# An Antibody on the Strands and Loops of a Polymerase V Subunit

## The surface and the starting interface

The target is the autoproteolytic subunit of DNA polymerase V from Bacteroidota, a translesion, error-prone polymerase; the sequence may be one domain of it. The binder is an antibody Fv, a heavy-chain and a light-chain variable domain. Its residues are numbered sequentially along each chain.

Target: MEEALKRRVLDIALPFVNTSIPAGFPTPALDYQEEEIDLSRILQPNPNSSFIIKVKGDSMTDANIPDGCMAVVDRSIRPGTGDIIVAALNGEYTVKRLVKAGRSWVLHPENAFYKPIVITEDCDFQVWGVVTAVIVDMRK

Starting antibody: VH: EVQLVQSGAEVKKPGASVKVSCKASGFRFISGHVHWVRQRPGQGLEWIGWIQVGNGKTMFDPKFQGKARITVDASISTAYLELSRLRSDDTAVYYCSRLRLLYWGQGTLVTVSS VL: AVVMTQTPLSLPVTLGQPASISCKSSQSLFLGGDVYGLNWFQQRPGQSPKRLIYLLTVRDSGVPDRFSGSGSGTDFTLKISRVEAEDLGVYYCWQNYDPLPTFGQGTKLEIK

Co-folded model of the target and the binder:
């Protein structure tokens, strides 16, 4: 009778400043209401199917996915054209935009220096999941 | 909503320099490329070059090397095109663009007249 | 550098009729599986360019389905199945297969 390790729900509650102040128009400070926002629910709405990877390389920089950032990946989402995915391609992990072009599926980089990769029957290709969020450390 | 907002029109004399700005609105330049494209009056589009935000690397069409300089200030999400030793045939609209030319600025007219 | 050659440079058409614009590259733009590093742009008078099609055949969001791209080898075509008044302007092909991307000269679509 081994109890399965309970998945710990990461509860990251941060203060949320719920205010919108137009420039040049005063708003009474007593109208502010402090709320909290649950970062773990925002970043992982499906925690049982989501995981985080560290992105290596610069092929997705035009999509604001720079080298060294973290990507939240959801395995439960069926990938479609326009989705950013994490996949294994010929033994290597890659992060690309999935695009249907004519009859072909294409792993499209978001960096003008890199060429798109057309998926053929000869490729060893497996989708791991769809990228739903990106975390970039602005202090590095 | 992604927007690229460029600086206003410029009038310059031959031999002067000009610096055109391109500011991101609705997003920040964290990474990626900013492209510059020229269009002379009544003529087609000419790709000038790009800069990679973050590392500052550039690439230029050979006809603009030594003529154009591209820089970025990531802290204010603004890219710049600087043109030196202006001639009358540098009169053009200059566009900034991102995502393999999906998003475009409104263009900046630079007029060089003697 | 890859030279992109468009024909015709000026194309008069009647509203409601099809139009066809040709682009030829000096080098292969082939990426595999009928996919090419070729794009089409539209520039209406007084406006910034707008990308219509990328990867030869993929329409950008909001582009009407009367626009289609096709081609093989080094020969590429933009087709408009029924020209509408809003289609007035100049059309450019652009290759981004090579590290040094290049435009065609443009084709001016003239509506009678």
């Amino acid at each position: 009778m081994e109890e399965a390790l309970k998945r710990r729900v990461l509860d990251i509650a941060l203060p949320f400043v719920n205010t919108s102040i137009p420039a040049g128009f005063p708003t009474p400070a007593l109208d502010y209401q402090e709320e909290e926002i649950d970062l773990s629910r925002i970043l992982q709405p499906n925690p049982n199917s989501s995981f985080i990877i560290k992105v290596k390389g610069d092929s997705m920089t035009d999509a604001n996915i720079p080298d060294g950032c973290m990507a939240v990946v959801d395995r439960s989402i069926r990938p479609g054209t326009g989705d950013i995915i994490v996949a294994a391609l010929n033994g290597e992990y890659t992060v690309k935009r999935l695009v249907k072009a004519g009859r072909s599926w294409v792993l499209h980089p978001e960096n003008a220096f890199y060429k798109p990769i057309v998926i053929t029957e000869d490729c060893d290709f497996q989708v791991w999941g769809v990228v739903t969020a990106v975390i970039v450390d602005m202090r590095k | 909503e992604v927007q690229l907002v460029q600086s206003g029109a410029e009038v310059k004399k031959p031999g002067a320099s000009v610096k055109v700005s391109c500011k991101a609105s609705g997003f920040r330049f964290i990474s990626g490329h900013v492209h510059w494209v020229r269009q002379r009056p009544g003529q087609g589009l000419e790709w000038i070059g790009w800069i990679q935000v973050g590392n500052g690397k550039t690439m230029f069409d050979p006809k603009f090397q030594g003529k154009a300089r591209i820089t970025v200030d990531a802290s204010i999400s603004t890219a710049y095109l600087e043109l030196s030793r202006l001639r009358s045939d540098d009169t053009a609209v200059y566009y900034c663009s991102r995502l393999r030319l999906l998003y475009w600025g409104q263009g900046t007219l630079v007029t060089v007249s003697s | 550098a890859v030279v992109m050659t468009q024909t015709p440079l000026s194309l008069p058409v009647t509203l409601g009729q099809p139009a066809s614009i040709s682009c030829k590259s000096s080098q292969s733009l082939f990426l595999g599986g009928d996919v090419y590093g070729l794009n089409w742009f539209q520039q209406r008078p007084g406006q910034s360019p707008k990308r219509l099609i990328y990867l030869l055949t993929v329409r950008d969001s909001g582009v009407p389905d009367r626009f289609s791209g096709s081609g093989s080898g080094t020969d590429f075509t933009l087709k408009i199945s029924r020209v509408e008044a809003e289609d007035l302007g100049v059309y450019y092909c652009w290759q981004n297969y090579d590290p040094l991307p290049t435009f065609g000269q443009g084709t001016k679509l003239e509506i009678k």

The site poses a mixed chemical problem. Target Val99, Ala101, Val106, Pro116 and Val118 offer a greasy strand surface, while Asp62, His108 and Lys115 bring polar or charged groups, and the loops expose backbone that can hydrogen-bond. In the starting model, light-chain Val35, Leu55 and Val58 cover the greasy part. Heavy-chain Ser31, Gly32 and His33 follow Thr61 and Asp62, and heavy-chain Leu99 and Arg100 lie over Asp62, His108 and Ala112.

Every structure and binding effect described here is a computed estimate, not a measurement, and would need experiments to confirm it. Each mutant is compared with the incumbent, the best design so far.

## CDR-H3 and CDR-L3 over the target loops

What happens when the starting antibody takes heavy-chain Gln52Asp + Leu99Thr + Arg100Asp, in CDR-H2 and CDR-H3, together with light-chain Pro99Gln in CDR-L3?

Result: The mutant is predicted to bind much more tightly and becomes the incumbent. Thr99 still rests against target Asp62, as Leu99 did. Arg100 gives up its contacts with His108 and Ala112 and its hydrogen bond to the backbone of Pro109; Asp100 only grazes this area. Asp52 lies near Asp58, a like charge that looks unhelpful. Elsewhere, light-chain Asp34 gains hydrogen bonds to Ser104, while light-chain Tyr97 loses Lys115. One plausible inference is that a smaller side chain at 99 puts less hydrocarbon against charged Asp62, but four edits arrive together and none can be credited alone.

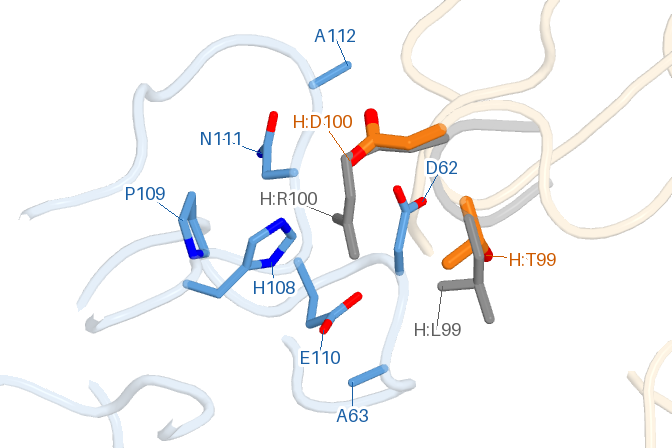
Heavy-chain Arg100Asp and Leu99Thr near target Asp62, His108, Pro109 and Ala112, with the old side chains gray, the new ones orange and the target's residues blue. Here and below, any dashes link polar atoms that lie close in one sampled model; the text goes by what most predictions agree on, which may be fewer bonds.

Next come two light-chain edits, Asp60Leu in CDR-L2 and Pro101Arg in CDR-L3. Neither original residue holds a steady target contact. What do they do as a pair?

Result: This pair is expected to enhance affinity, and it is carried forward. Arg101 now lies against target Ala112 and its side chain hydrogen-bonds to that residue's backbone. Leu60, like Asp60, has no steady contact. Nearby, Gln99 gains contact with Phe113 and a hydrogen bond to its backbone, and Tyr97 regains Lys115. The likely reason is that arginine supplies a long, polar side chain where proline has no side-chain hydrogen-bonding group, though the pair was not separated.

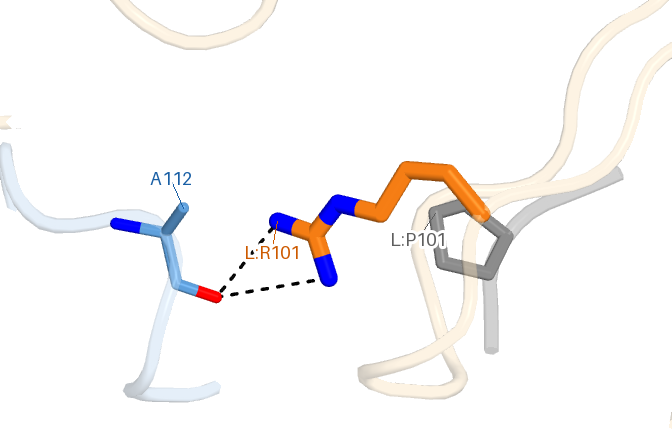
Light-chain Pro101Arg beside target Ala112.

## CDR-L1, CDR-L2 and the loops around them

Can the light chain take larger aromatic residues near the greasy strands, through Gly32Tyr in CDR-L1 + Leu55Phe in CDR-L2?

Result: The mutant is predicted to bind far more weakly, so the incumbent stays. Leu55 touches target Val99, Ala101, Val106, His108 and Pro116, and Gly32 lies lightly by Val118. The mutant has no reliable predicted placement, so its new contacts cannot be read. Both edits add bulk, which may crowd the site, but which one matters is unknown.

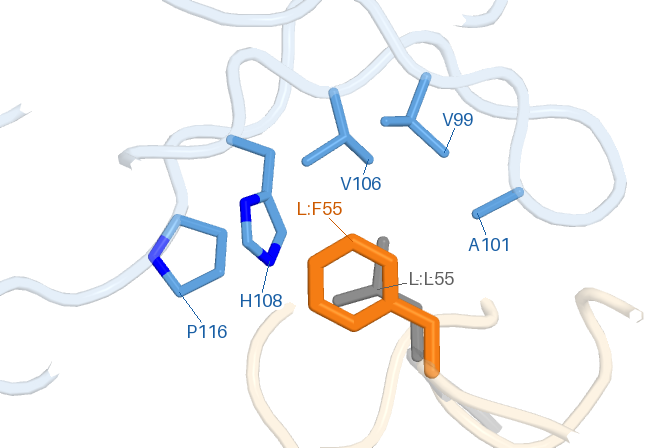
Light-chain Leu55Phe with target Val99, Ala101, Val106, His108 and Pro116.

On the heavy chain, how does Gly32His in CDR-H1 + Asp100Met in CDR-H3 fare?

Result: A large loss of affinity is predicted, and the incumbent is unchanged. Before the edits, Gly32 makes slight contact with target Thr61 and Asp62, and Asp100 with Asp62 and Ala112. Afterward the model cannot place the antibody with confidence. Losing the negative charge at 100 may contribute, but so may the added bulk at 32.

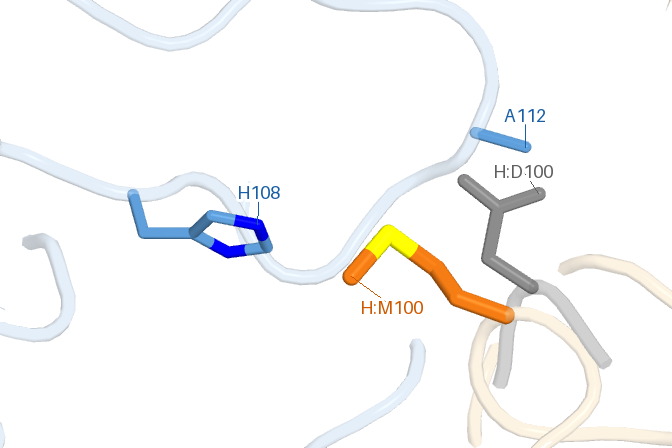
Heavy-chain Asp100Met near target His108 and Ala112, with the mutant laid onto the earlier design's pose.

Now one edit falls on each chain: heavy-chain Ser31Asn in CDR-H1 + light-chain Tyr97Ala in CDR-L3. Does the interface tolerate them?

Result: The mutant is expected to reduce affinity greatly and is set aside. Asn31 still sits against target Thr61 but no longer hydrogen-bonds to its backbone. Tyr97 had both covered Lys115 and hydrogen-bonded to it through its side chain; Ala97 keeps only a hydrogen bond from its own backbone. Heavy-chain Thr99 also loses Asp62, and light-chain Leu31 loses Lys115. Alanine has neither tyrosine's ring nor its hydroxyl, a probable part of the loss.

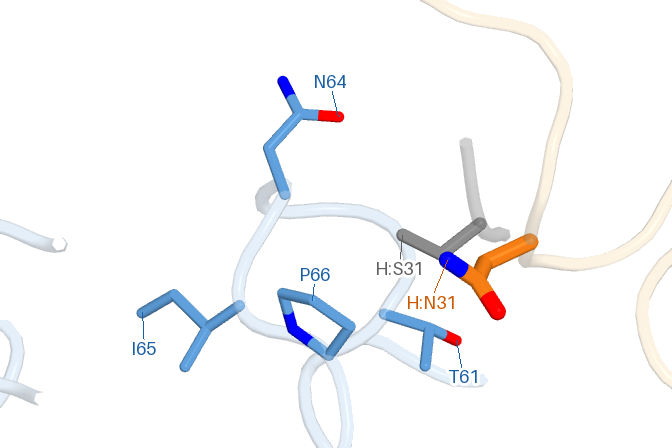
Heavy-chain Ser31Asn near target Thr61, Asn64, Ile65 and Pro66.

What follows from light-chain Asp34Gly in CDR-L1 + Val58Ile in CDR-L2?

Result: Predicted binding is much weaker, and the incumbent holds. Asp34 is well connected: it lies against target Gly102 and Arg103 and hydrogen-bonds to Arg103 and Ser104. Val58 rests on Val99 and Ala101. With both edited, no dependable placement emerges. Glycine removes a negative charge beside positively charged Arg103, a likely cost, although Val58Ile could also contribute.

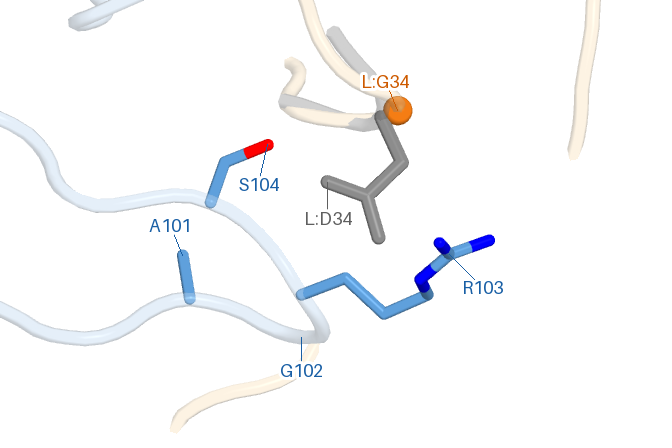
Light-chain Asp34Gly near target Ala101, Gly102, Arg103 and Ser104.

In CDR-H3, two charged residues become uncharged through heavy-chain Arg98Ile + Asp100Asn. What is the effect?

Result: The mutant is predicted to bind far more weakly, leaving the incumbent in place. Both original residues make only light contacts, Arg98 with target Asp62 and Asp100 with Asp62 and Ala112, so contacts alone do not explain so large a drop. The new placement is too uncertain to help. Arg98 carries a charge opposite to that of Asp62, and losing it may hurt, but the two edits cannot be told apart.

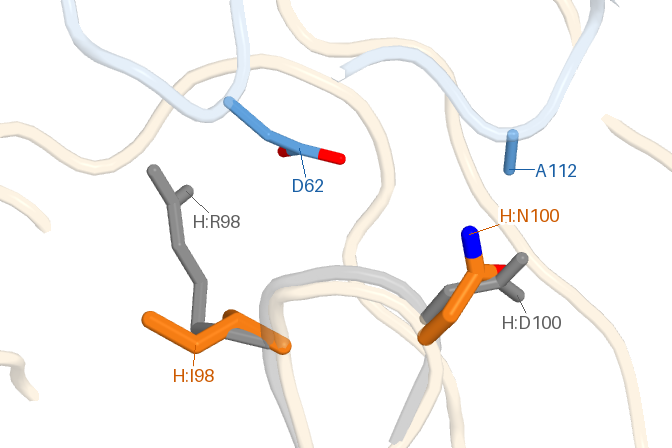
Heavy-chain Asp100Asn and Arg98Ile near target Asp62 and Ala112, with the mutant laid onto the earlier design's pose.

Consider heavy-chain Ser31Gly in CDR-H1 + light-chain Leu55Pro in CDR-L2. How does the mutant compare?

Result: Affinity is expected to fall sharply, and the edits are not kept. Ser31 hydrogen-bonds to the backbone of target Thr61 through its side chain, which glycine lacks. Leu55 covers five target residues, from Val99 to Pro116. The mutant's position cannot be predicted confidently. Loss of the serine hydroxyl is one reasonable contributor, with Leu55Pro as a possible second.

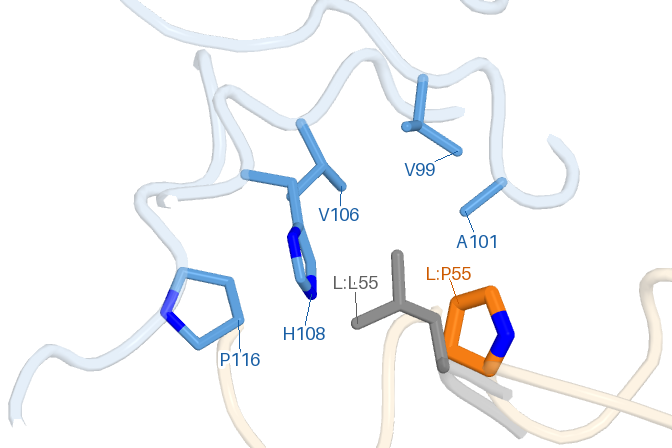
Light-chain Leu55Pro with target Val99, Ala101, Val106, His108 and Pro116.

## CDR-H3 and the light-chain strand contacts

What does heavy-chain Thr99Ala in CDR-H3 do alongside light-chain Gly37Asn in CDR-L1, a position without a steady target contact?

Result: The mutant is predicted to bind more tightly and replaces the incumbent. Ala99 stays against target Asp62, and Asn37 newly meets Pro116. Heavy-chain Asp100 also settles against Ala112, while light-chain Leu31 loses Lys115. Asparagine brings a side chain where glycine has none, which may help, but Thr99Ala comes with it and the credit stays shared.

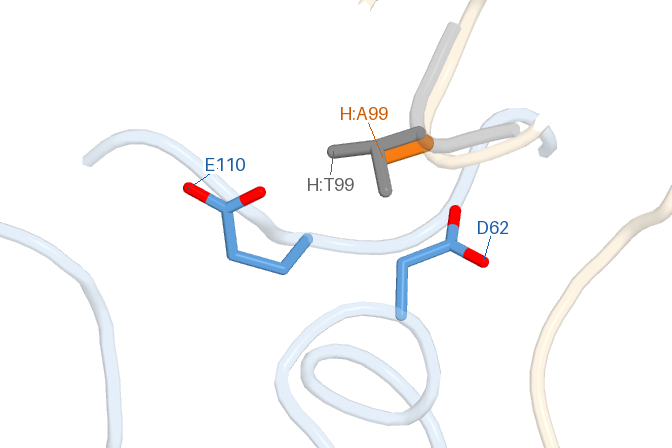
Heavy-chain Thr99Ala near target Asp62 and Glu110.

Starting from this new incumbent, what do heavy-chain Asp100Leu + light-chain Val35Met do?

Result: A large drop in affinity is predicted, and the incumbent remains. The antibody also lands elsewhere on the target. Leu100 meets Cys123 and Asp124 instead of Ala112, and Met35 meets Leu98, Trp105, Ile119 and Phe125 instead of Ala101, Val106 and Val118. Replacing an acid with a greasy residue may favor a different, more hydrophobic patch, though either edit could drive the shift.

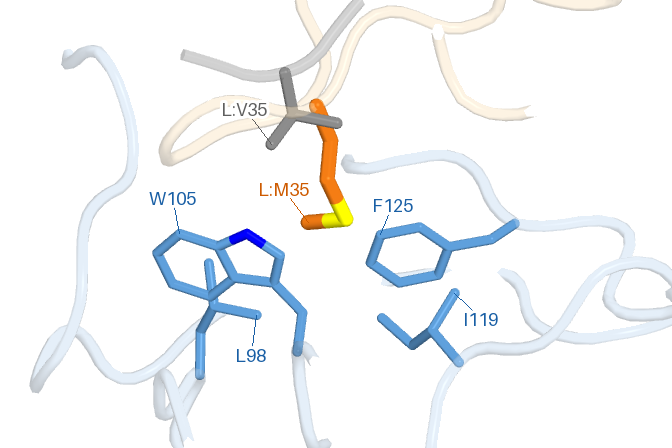
Light-chain Val35Met near target Leu98, Trp105, Ile119 and Phe125, with the old binder laid onto the new pose.

Four edits come next: heavy-chain Ile30Val + Ala99Gly and light-chain Leu55His + Arg101Lys. Do these mostly modest changes in size keep the interface?

Result: Predicted binding weakens greatly, and none of the four is retained. In the incumbent, Ile30 touches target Met138, Ala99 touches Asp62, Leu55 spans the greasy strands, and Arg101 hydrogen-bonds to the backbone of Ala112. The mutant has no trustworthy placement. Histidine is more polar than leucine and may suit the greasy strands poorly, but the four edits are inseparable.

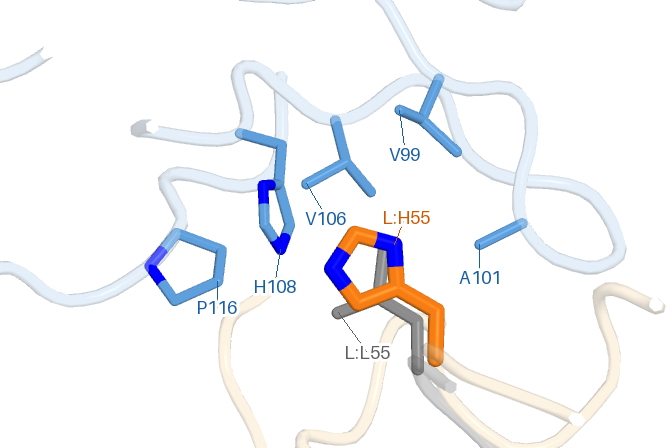
Light-chain Leu55His with target Val99, Ala101, Val106, His108 and Pro116, with the mutant laid onto the earlier design's pose.

What if heavy-chain Ser31Gln in CDR-H1 joins light-chain Gly32Tyr in CDR-L1?

Result: The mutant is expected to reduce affinity severely, so the incumbent stands. Ser31 contacts target Thr61 and hydrogen-bonds to its backbone; Gly32 lies lightly by Val118. Where the edited residues go is unclear. Both replacements are much larger, and bulk is a possible cause that these data cannot assign to either position.

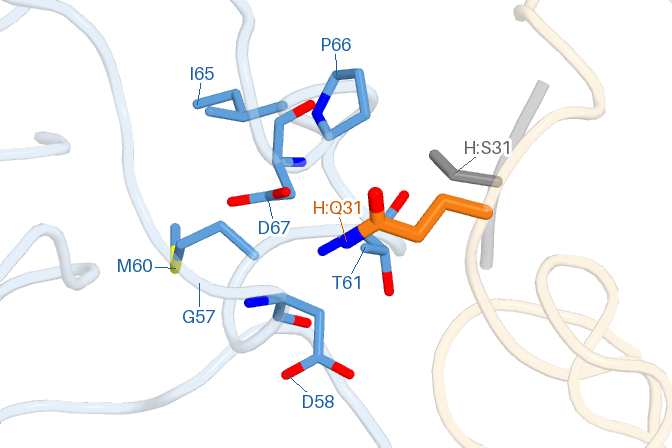
Heavy-chain Ser31Gln near target Asp58, Thr61, Ile65 and Pro66, with the mutant laid onto the earlier design's pose.

Light-chain Asn37Leu in CDR-L1 + Tyr54Arg in the framework test two neighbors of the strands. What is the outcome?

Result: This mutant, too, is predicted to bind far more weakly, and it is not adopted. Leu37 keeps the contact with target Pro116, but Arg54 retains only traces of Tyr54's contact with Val99 and His108. Leu31 gains Lys115 and Val118, yet Ala99, Val35 and Leu55 each lose a contact. Arginine puts a charge where an aromatic ring had covered Val99, a plausible cost.

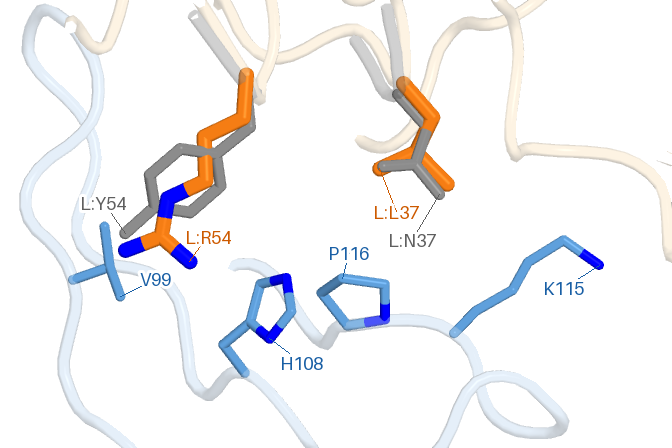
Light-chain Tyr54Arg and Asn37Leu near target Val99, His108, Lys115 and Pro116.

How does the incumbent respond to heavy-chain Arg28Phe in CDR-H1 + light-chain Gly33Tyr in CDR-L1?

Result: Predicted affinity is essentially unchanged, and the incumbent is kept. Phe28 loses Arg28's contact with target Met138. Tyr33 gains Ser104, Val118 and Thr120, plus a hydrogen bond to the backbone of Glu121. Meanwhile, Asp34 loses its contacts with Gly102 and Arg103 and its hydrogen bond to the backbone of Ser104. The larger tyrosine's gains may simply offset these losses.

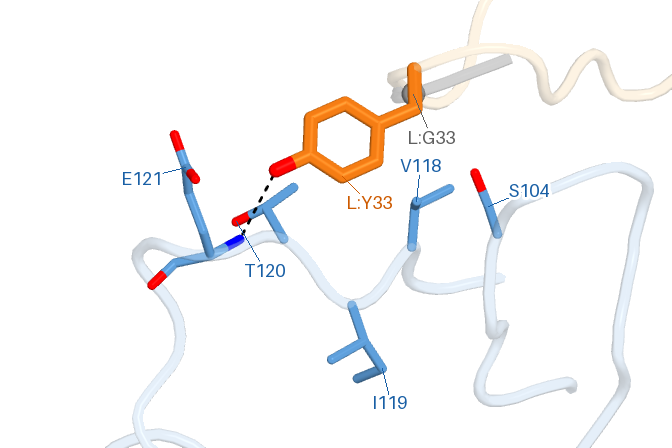
Light-chain Gly33Tyr near target Ser104, Val118, Ile119, Thr120 and Glu121.

## CDR-H1 and the Asp34 corner

Can CDR-H1 accept heavy-chain Gly32Ser + His33Trp?

Result: Much weaker binding is predicted, and the incumbent stays. Trp33 reaches target Asn111 and Phe113 but gives up His33's backbone hydrogen bond to Asp62 and its contact with Ala112. Ser31 swaps its side-chain hydrogen bond to Thr61 for a backbone one, and light-chain Gln99 loses its hydrogen bond to Phe113. Other new contacts form, so the count of contacts does not explain the loss; tryptophan's size may disturb its surroundings.

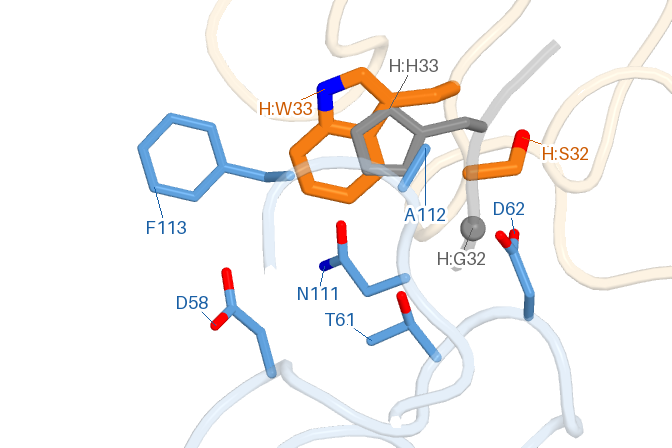
Heavy-chain His33Trp and Gly32Ser near target Thr61, Asp62, Asn111, Ala112 and Phe113.

Finally, what do light-chain Asp34Asn + Val35Thr do in CDR-L1?

Result: The mutant is predicted to bind far more weakly and is not carried forward. Asn34 has no steady contact with target Gly102, Arg103 or Ser104, and Thr35 only skims Ala101, Val106 and Val118. Asparagine is close to aspartate in size but uncharged, consistent with a role for negative charge beside Arg103. Val35Thr, which adds polarity at a greasy spot, may share the blame.

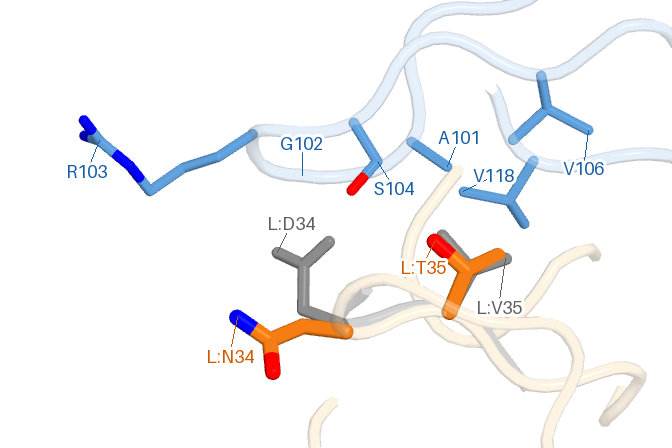
Light-chain Val35Thr and Asp34Asn near target Ala101, Arg103, Ser104, Val106 and Val118.

## The final design

The overall best is the mutant that introduced heavy-chain Thr99Ala + light-chain Gly37Asn. Relative to the start, it carries heavy-chain Gln52Asp, Leu99Ala and Arg100Asp, and light-chain Gly37Asn, Asp60Leu, Pro99Gln and Pro101Arg. It is predicted to bind much more tightly than the starting antibody, with a confidently modeled interface.

Final antibody: VH: EVQLVQSGAEVKKPGASVKVSCKASGFRFISGHVHWVRQRPGQGLEWIGWIDVGNGKTMFDPKFQGKARITVDASISTAYLELSRLRSDDTAVYYCSRADLLYWGQGTLVTVSS VL: AVVMTQTPLSLPVTLGQPASISCKSSQSLFLGGDVYNLNWFQQRPGQSPKRLIYLLTVRLSGVPDRFSGSGSGTDFTLKISRVEAEDLGVYYCWQNYDQLRTFGQGTKLEIK

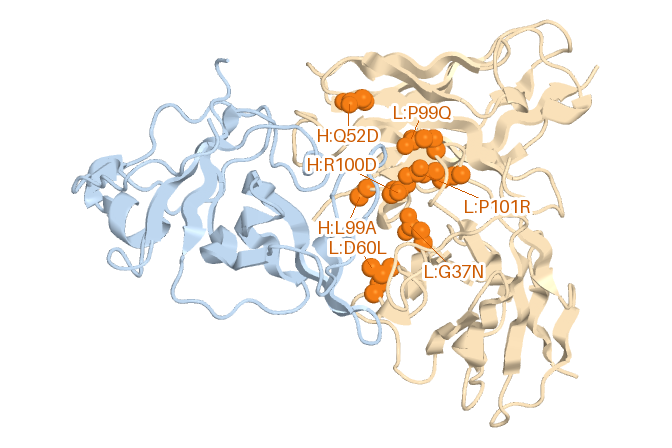
The whole final complex, with the target pale blue, the binder pale orange, and the side chains that differ from the start shown as orange spheres.

## What this target wants from a binder

The predictions favor a compact greasy core on the light chain. Leu55 and Val35 cover the strand residues from Val99 to Val118, and every replacement tried there (phenylalanine, proline and histidine at 55; methionine and threonine at 35) coincides with a large predicted loss. Val58 and Tyr54 complete this surface, and an arginine at 54 looks unfavorable.

Around that core, the predictions favor specific polar groups. Light-chain Asp34 suits Arg103 and Ser104; glycine and asparagine both accompany large losses. Tyr97 serves Lys115, while Gln99 and Arg101 reach the backbone of Phe113 and Ala112. On the heavy chain, a small serine at 31 suits Thr61, and asparagine, glycine and glutamine all fare poorly in their mutants. His33 meets Asp62 and Ala112. Alanine at 99 fits against Asp62, and aspartate at 100 is favored over methionine, asparagine and leucine, though its few contacts do not show why.

What to avoid is added bulk at light-chain Gly32 or heavy-chain His33, and lost charge at light-chain Asp34 or heavy-chain Asp100. All these lessons stay tentative, because every mutant combines at least two edits. Heavy-chain Asp52, close to like-charged Asp58, remains an open question: it came in with a favorable group and was never tested alone.